The target was arsenate reductase (thioredoxin) from unclassified Flavobacteriales.

Target sequence: MKKIIFLCTGNSCRSQMAEGFARSILSNEISIIDSAGVKAEGVNPIAVKVMSEIGIDISRQESTEISSVDFNQFDLVVTVCDNAQRTCPIILNKKIIHKNIYDPALAKGNINNQLEIYRSVRNQIECFVKEILKNYLSLCQEIN

Starting antibody Fv, numbered sequentially along each chain: VH: EVQLVESGGGLIQPGGSLRLSCAASGLTFSDNTISWVRQAPGKGLEWVSVIFYRDIIYYADSVKGRFTISRDNSKNTLYLQMNSLRAEDTAVYYCARNYGTPHSWGQGTLVTVSS VL: DIQMTQSPSSLSASVGDRVTITCQASQDILNSVNWYQQKPGKAPKLLIYDADSLDTGVPSRFSGSGSGTDFTFTISSLQPEDIATYYCQQTFSPEFTFGQGTRLEIK

This is the structural model for those sequences.
Amino acid sequence: MKKIIFLCTGNSCRSQMAEGFARSILSNEISIIDSAGVKAEGVNPIAVKVMSEIGIDISRQESTEISSVDFNQFDLVVTVCDNAQRTCPIILNKKIIHKNIYDPALAKGNINNQLEIYRSVRNQIECFVKEILKNYLSLCQEIN
Amino acid sequence: EVQLVESGGGLIQPGGSLRLSCAASGLTFSDNTISWVRQAPGKGLEWVSVIFYRDIIYYADSVKGRFTISRDNSKNTLYLQMNSLRAEDTAVYYCARNYGTPHSWGQGTLVTVSS
Amino acid sequence: DIQMTQSPSSLSASVGDRVTITCQASQDILNSVNWYQQKPGKAPKLLIYDADSLDTGVPSRFSGSGSGTDFTFTISSLQPEDIATYYCQQTFSPEFTFGQGTRLEIK
Repeated sequence: MKKIIFLCTGNSCRSQMAEGFARSILSNEISIIDSAGVKAEGVNPIAVKVMSEIGIDISRQESTEISSVDFNQFDLVVTVCDNAQRTCPIILNKKIIHKNIYDPALAKGNINNQLEIYRSVRNQIECFVKEILKNYLSLCQEIN
Repeated sequence: EVQLVESGGGLIQPGGSLRLSCAASGLTFSDNTISWVRQAPGKGLEWVSVIFYRDIIYYADSVKGRFTISRDNSKNTLYLQMNSLRAEDTAVYYCARNYGTPHSWGQGTLVTVSS
Repeated sequence: DIQMTQSPSSLSASVGDRVTITCQASQDILNSVNWYQQKPGKAPKLLIYDADSLDTGVPSRFSGSGSGTDFTFTISSLQPEDIATYYCQQTFSPEFTFGQGTRLEIK
């Protein structure tokens, strides 16, 4: 059983997308995939839309605060923003991976401009999650 | 010049099975999101199933467990395997490209489920 | 599932009239609505995508507007060739549901 958690600031965009990709790649029977944020801000509808464009439904994923998480149960902790890295408790015997990814919620302009930024972030997160799963969990033939 | 051509429709008894095909020219199914959409005689459009270019698949509740969408990338062909057919499955079945422009619909293939 | 409630179910109008059809989503779907025209015996044809964008080759008398939950499709000056059934479709999430359709006839 592989247990992975993705962390960001709001648990609304980046960590929700990361959870979505990991669940799409890994079976629920062989993995527990979760996400949390420094704040629980709810799943962002633009993140829902851009994930649905590629067939991944994150609309019913939960938005959860880091403070409510028992990190001892996870084999891997992944932080996708600098604020989550600083806030994440030090966890003995746990693999911690970090990459700061642009916060798409900072995007400005009309809905089409925001969608383009969210798509770009979505694609970066897909690449990052695939690399994590390939390298950490030895699932190379299943990922590609 | 995208073209989608459905085939495999016909008359079948309740409980029977049919396999529909959708052949494409001018697009690559492995790079596209494609749906099956049906329309019962005199009725509205009903989405049936979709396959995304990452082979993620969704079904309408009315067909889940009975219908299976699949694709053969070597033949650039989409399939809809329909099992346990019911009278309410009687419809014209279209394959359609859901995203991107230009949008493309086939001309449809009629499935009639009747004793 | 996201429900799309389309109204009216049918309408009659005269050539030259402004025609308006509405569609309401059961939740916020941003601008994720397509509008289709279907003439009898034919496959549906896309007219409007992403709420307000005209598909290539679609006459400018057709337009769309709205965001969130409420969407409007308009024919600014009805032509005889516009006799058809019109459908909205949500494209926000999988299970791409259609509205019930609006049958448009010329008086």

All structures and outcomes were computed rather than measured, with each effect judged by comparing the scores of predicted interfaces.

The first mutant carried N to Y at position L:31, in CDR-L1 (H: and L: mark the antibody's heavy and light chains, and target residues have no prefix). The asparagine had only grazed I111, N112 and L115. The modelled interface deteriorated, and the starting design remained the current lead. Tyrosine rested against I111, so the added contact did not explain the decline.

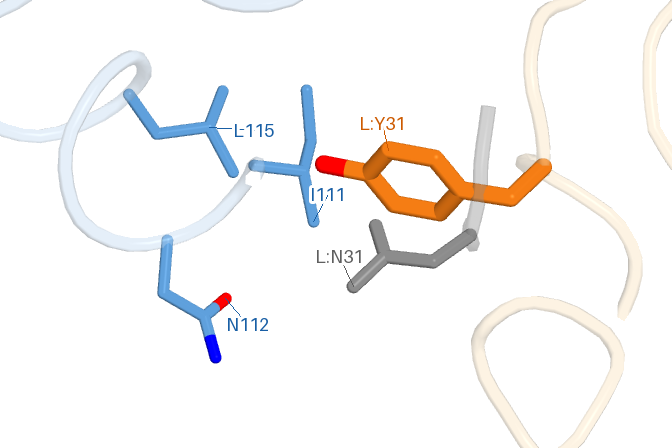
N to Y at position L:31 beside I111, N112 and L115, with the old side chain gray, the new one orange and target residues blue. The close-ups each come from a single predicted structure, whose polar contacts are dashed; only those that persist from model to model count as bonds in the text.

Next came L to M at position L:30, where leucine lay against P45, I46 and K49 on a target helix. This replacement was predicted to be very damaging. No reliable pose emerged, which suggested that the helix suited compact, branched leucine better than flexible methionine.

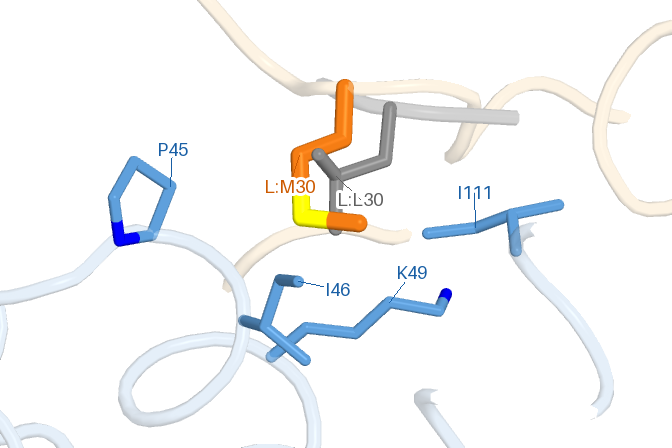
L to M at position L:30, with P45, I46, K49 and I111.

In CDR-H2, F to I at position H:52 replaced a ring that covered E53, I54 and G55, where the helix ran into a loop. The mutant was far inferior by the score and could not be placed with confidence. A branched aliphatic group probably could not reproduce the ring's broad, flat surface.

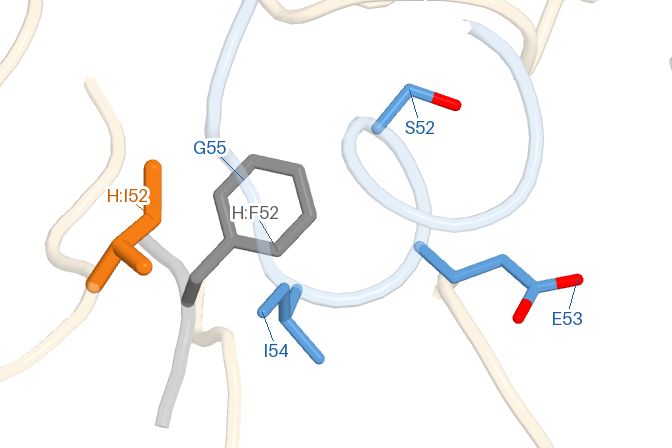
F to I at position H:52, with S52, E53, I54 and G55.

F to L at position H:52 exchanged the same ring, over E53 to G55, for a side chain branching farther from the backbone. It was expected to hurt badly. The pose was again uncertain, suggesting that hydrophobicity alone was insufficient here.

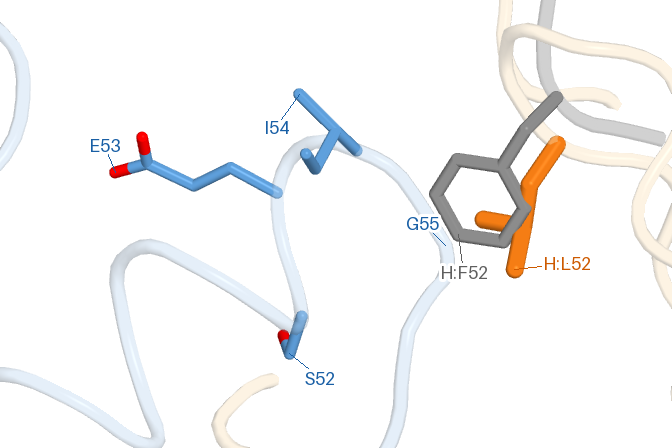
F to L at position H:52, beside target residues S52 to G55.

In CDR-L3, F to R at position L:92 altered a residue that nestled against P45, V48 and K49 and hydrogen-bonded to S52 through its backbone. The modelled interface deteriorated sharply, leaving no trustworthy pose. Arginine likely sacrificed nonpolar packing while bringing a positive charge close to K49.

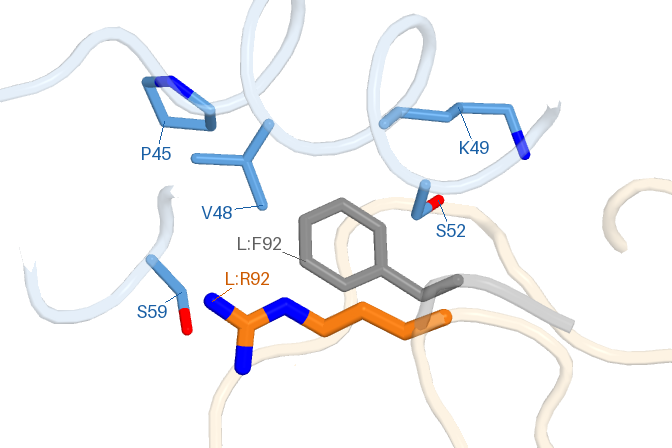
F to R at position L:92, with P45, V48, K49, S52 and S59.

F to K at position H:52 put a charged chain in place of the ring touching E53, I54 and G55. This was predicted to be very harmful, and the complex could not be modelled confidently. Any attraction to E53 apparently failed to compensate for the lost ring.

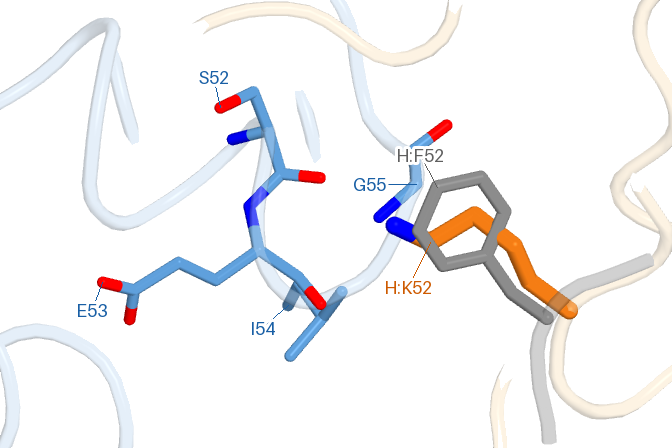
F to K at position H:52, overlaid on the earlier pose beside S52 to G55.

A double mutant combined Y to F at position H:58 with N to D at position L:31. The tyrosine had leaned on G55 and hydrogen-bonded to the backbone of G55 and D57, while the asparagine had skimmed I111, N112 and L115. The pair was far inferior by the score. It gave no dependable pose, and this mutant alone could not show which replacement was responsible.

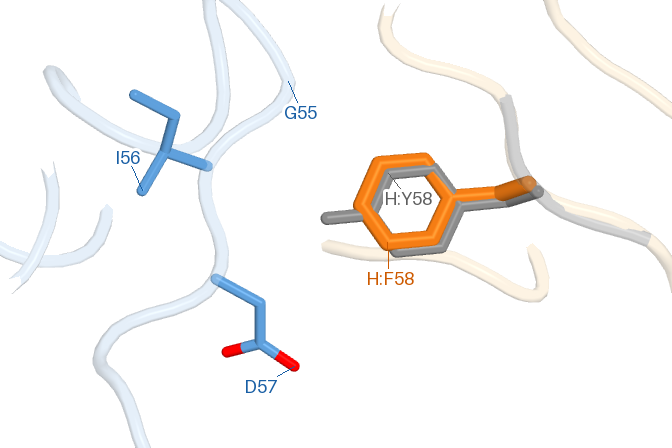
Y to F at position H:58, overlaid on the earlier pose beside G55, I56 and D57.

F to W at position L:92 enlarged the ring lying against P45, V48 and K49. The replacement was predicted to be damaging. Tryptophan kept those contacts and the backbone bond to S52, while K49 gained a hydrogen bond with L:N31 and a salt bridge with L:D50. However, the L:T91 backbone bond to K49 disappeared, as did the packing of L:L30 against P45 and H:R54 against I54. The larger ring probably shifted how the antibody sat.

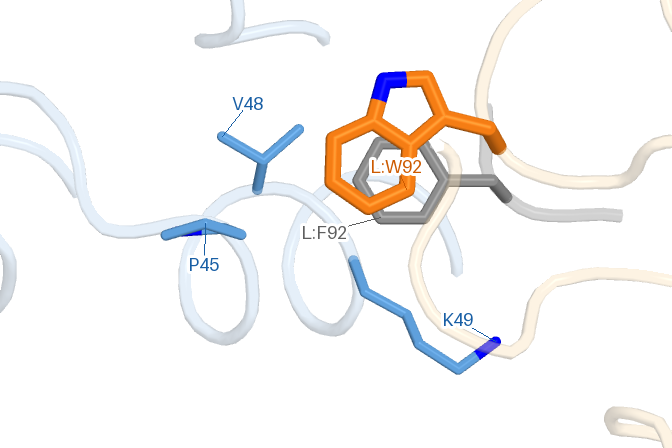
F to W at position L:92, with P45, V48 and K49.

Y to F at position H:58 was then tested alone, removing the hydroxyl that bonded to the backbone of G55 and D57. It was expected to hurt severely, and no credible pose was found. This replacement was thus sufficient to account for the earlier double mutant's decline, probably because the target loop needed a polar partner.

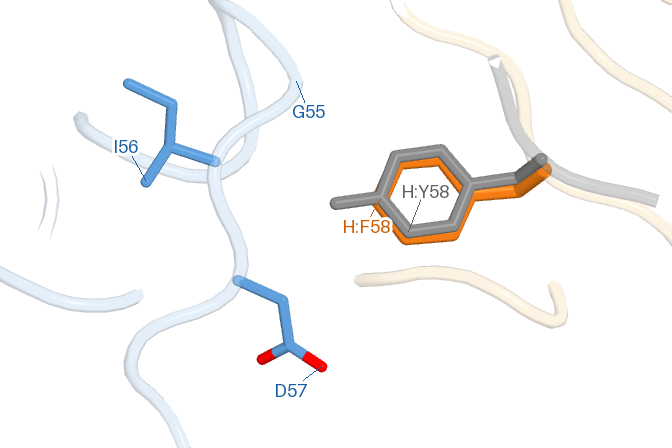
Y to F at position H:58, with G55, I56 and D57.

Y to H at position H:58 offered a smaller, polar ring where tyrosine had bonded to G55 and D57. The modelled interface improved, and this mutant became the current lead. Histidine kept only the hydrogen bond to the G55 backbone, while L:S32 gained packing against K49. Unlike phenylalanine, both tyrosine and histidine can form side-chain hydrogen bonds, and the shorter histidine may have let the antibody settle more favorably.

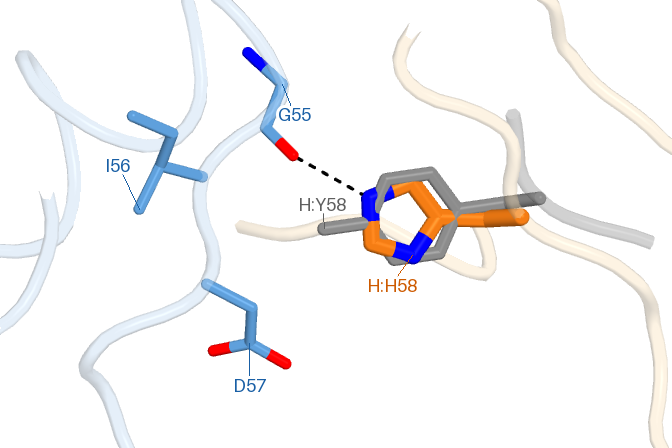
Y to H at position H:58, with G55, I56 and D57.

On that background came N to I at position L:31, where asparagine only brushed I111 and N112. The mutant was inferior by the score and was set aside. Isoleucine met I111 and L:P94 reached G55, gains that left the decline unexplained.

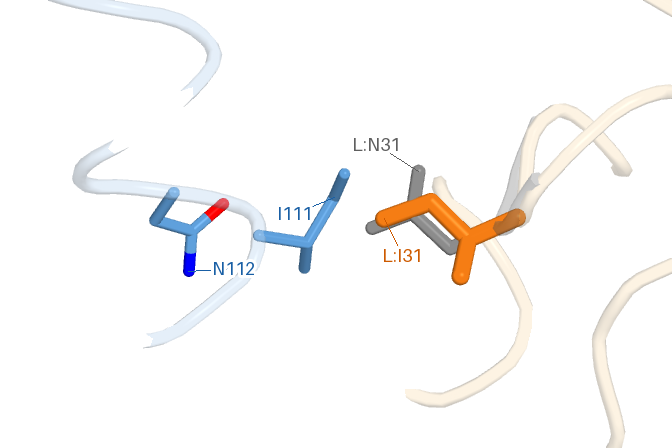
N to I at position L:31, with I111 and N112.

S to L at position L:93 replaced a serine that scarcely reached S52. It was predicted to be advantageous and joined H:H58 in the current lead. Leucine lay against S59, so its greater reach probably extended the interface along the target loop.

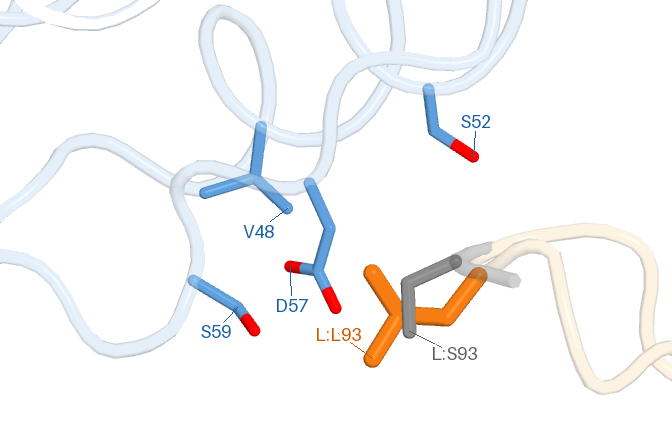
S to L at position L:93, with V48, S52, D57 and S59.

N to I at position L:31 was tried again in this new lead, where the asparagine hydrogen-bonded to N112. This time it was predicted to be tolerated, with essentially no change, and the current lead stood. Isoleucine gained contact with I111 as L:L30 lost it, and the bond to N112 was gone. The gains and losses seemed to cancel.

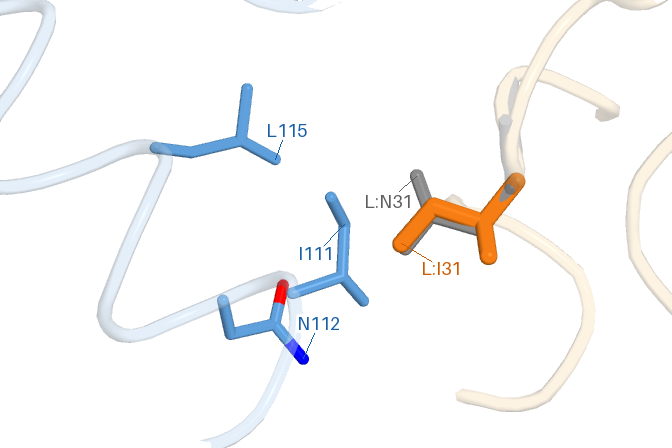
N to I at position L:31, with I111, N112 and L115.

Another mutant paired F to L at position H:52 with P to T at position L:94. The ring had covered E53, I54 and G55, and the proline had made only glancing contact with S52. Together they were predicted to be very harmful. Leucine retained only I54, while H:I56 lost its contact with target I56 and L:L93 left S59. New hydrogen bonds, from the L:T94 backbone to S52 and from H:Y99 to E53, apparently did not compensate. Losing the ring was a plausible cause given the earlier leucine mutant, although threonine's effect was not isolated.

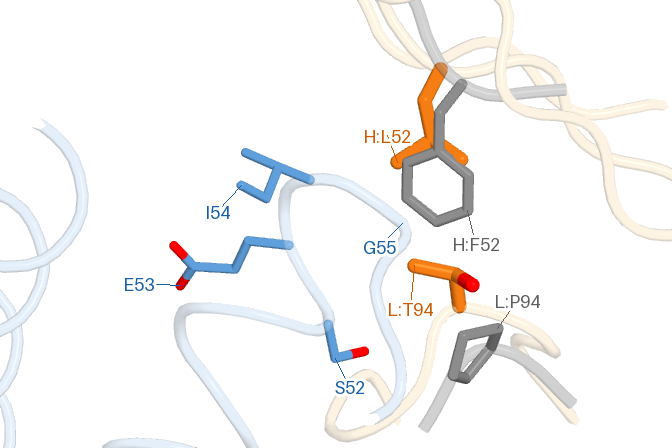
F to L at position H:52 and P to T at position L:94, with S52 to G55.

N to I at position L:31 was next combined with T to H at position L:91. The asparagine had hydrogen-bonded to N112, and the threonine backbone to K49. The mutant was superior by the score, and both replacements entered the current lead. Isoleucine contacted I111, while histidine kept the backbone bond and added another hydrogen bond to K49. L:S32 lost its bond to that lysine, but L:P94 settled against S52, G55 and D57. Since isoleucine alone had been neutral on this background, histidine probably supplied the gain, either by itself or in cooperation with it.

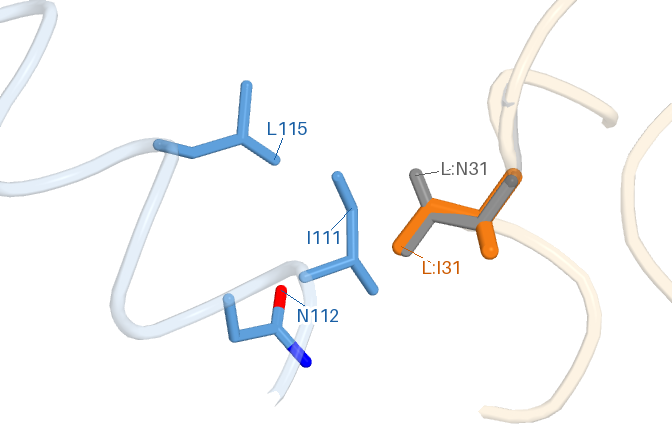
N to I at position L:31 in the double mutant, with I111, N112 and L115.

F to V at position H:52 shrank the side chain that now rested on I54 and G55. The modelled interface deteriorated, so phenylalanine stayed. Valine touched both residues too, but presumably covered them less fully.

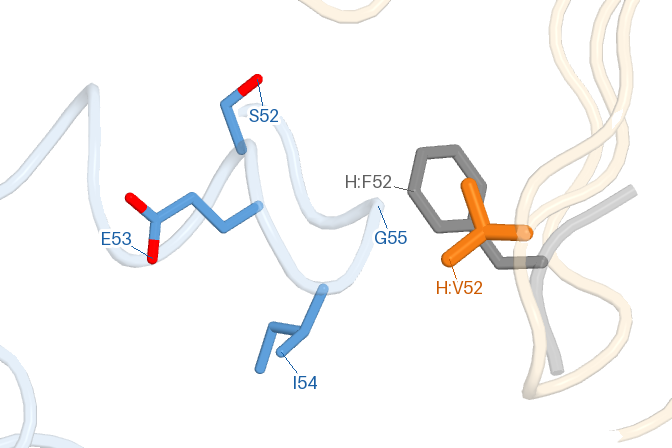
F to V at position H:52, with S52, E53, I54 and G55.

The best design therefore carried Y to H at position H:58, N to I at position L:31, T to H at position L:91 and S to L at position L:93. It was far superior to the start by the score, and its interface was predicted with confidence.

Final sequence: VH: EVQLVESGGGLIQPGGSLRLSCAASGLTFSDNTISWVRQAPGKGLEWVSVIFYRDIIHYADSVKGRFTISRDNSKNTLYLQMNSLRAEDTAVYYCARNYGTPHSWGQGTLVTVSS VL: DIQMTQSPSSLSASVGDRVTITCQASQDILISVNWYQQKPGKAPKLLIYDADSLDTGVPSRFSGSGSGTDFTFTISSLQPEDIATYYCQQHFLPEFTFGQGTRLEIK

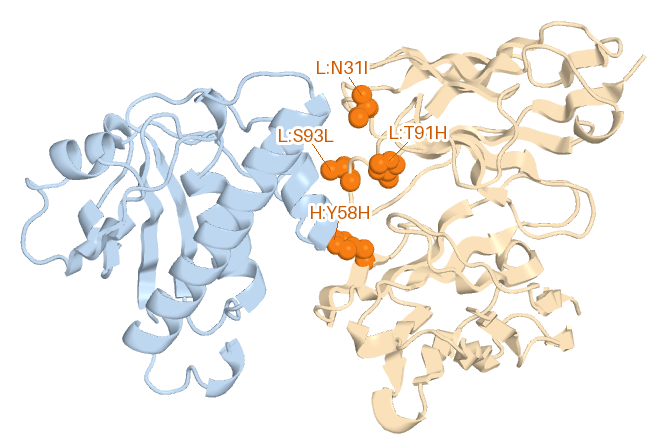
The final complex, with the target pale blue, the antibody pale orange and the side chains that differ from the start as orange spheres.

Overall, the predictions favored a binder fitted to the helix and loop running from P45 to S59. On the helix, they favored leucine at L:30 and phenylalanine at L:92 for nonpolar packing, with histidine at L:91 as a hydrogen-bond partner for K49. Around I54 and G55, they favored phenylalanine at H:52 and a polar ring at H:58, preferably histidine, to bond with the target backbone. H:I56 and L:P94 added packing, and H:R54 formed a salt bridge with E126 despite nearby K130, although none of these three was varied alone.

At the margins, leucine at L:93 was predicted to be helpful, although its S59 contact did not persist in the final model, and the value of isoleucine at L:31 depended on the background. The predictions argued against aliphatic residues or lysine at H:52, phenylalanine at H:58, methionine at L:30, tyrosine at L:31, and arginine or tryptophan at L:92. They favored preserving the shape of the central nonpolar side chains while supplying hydrogen bonds to K49 and G55.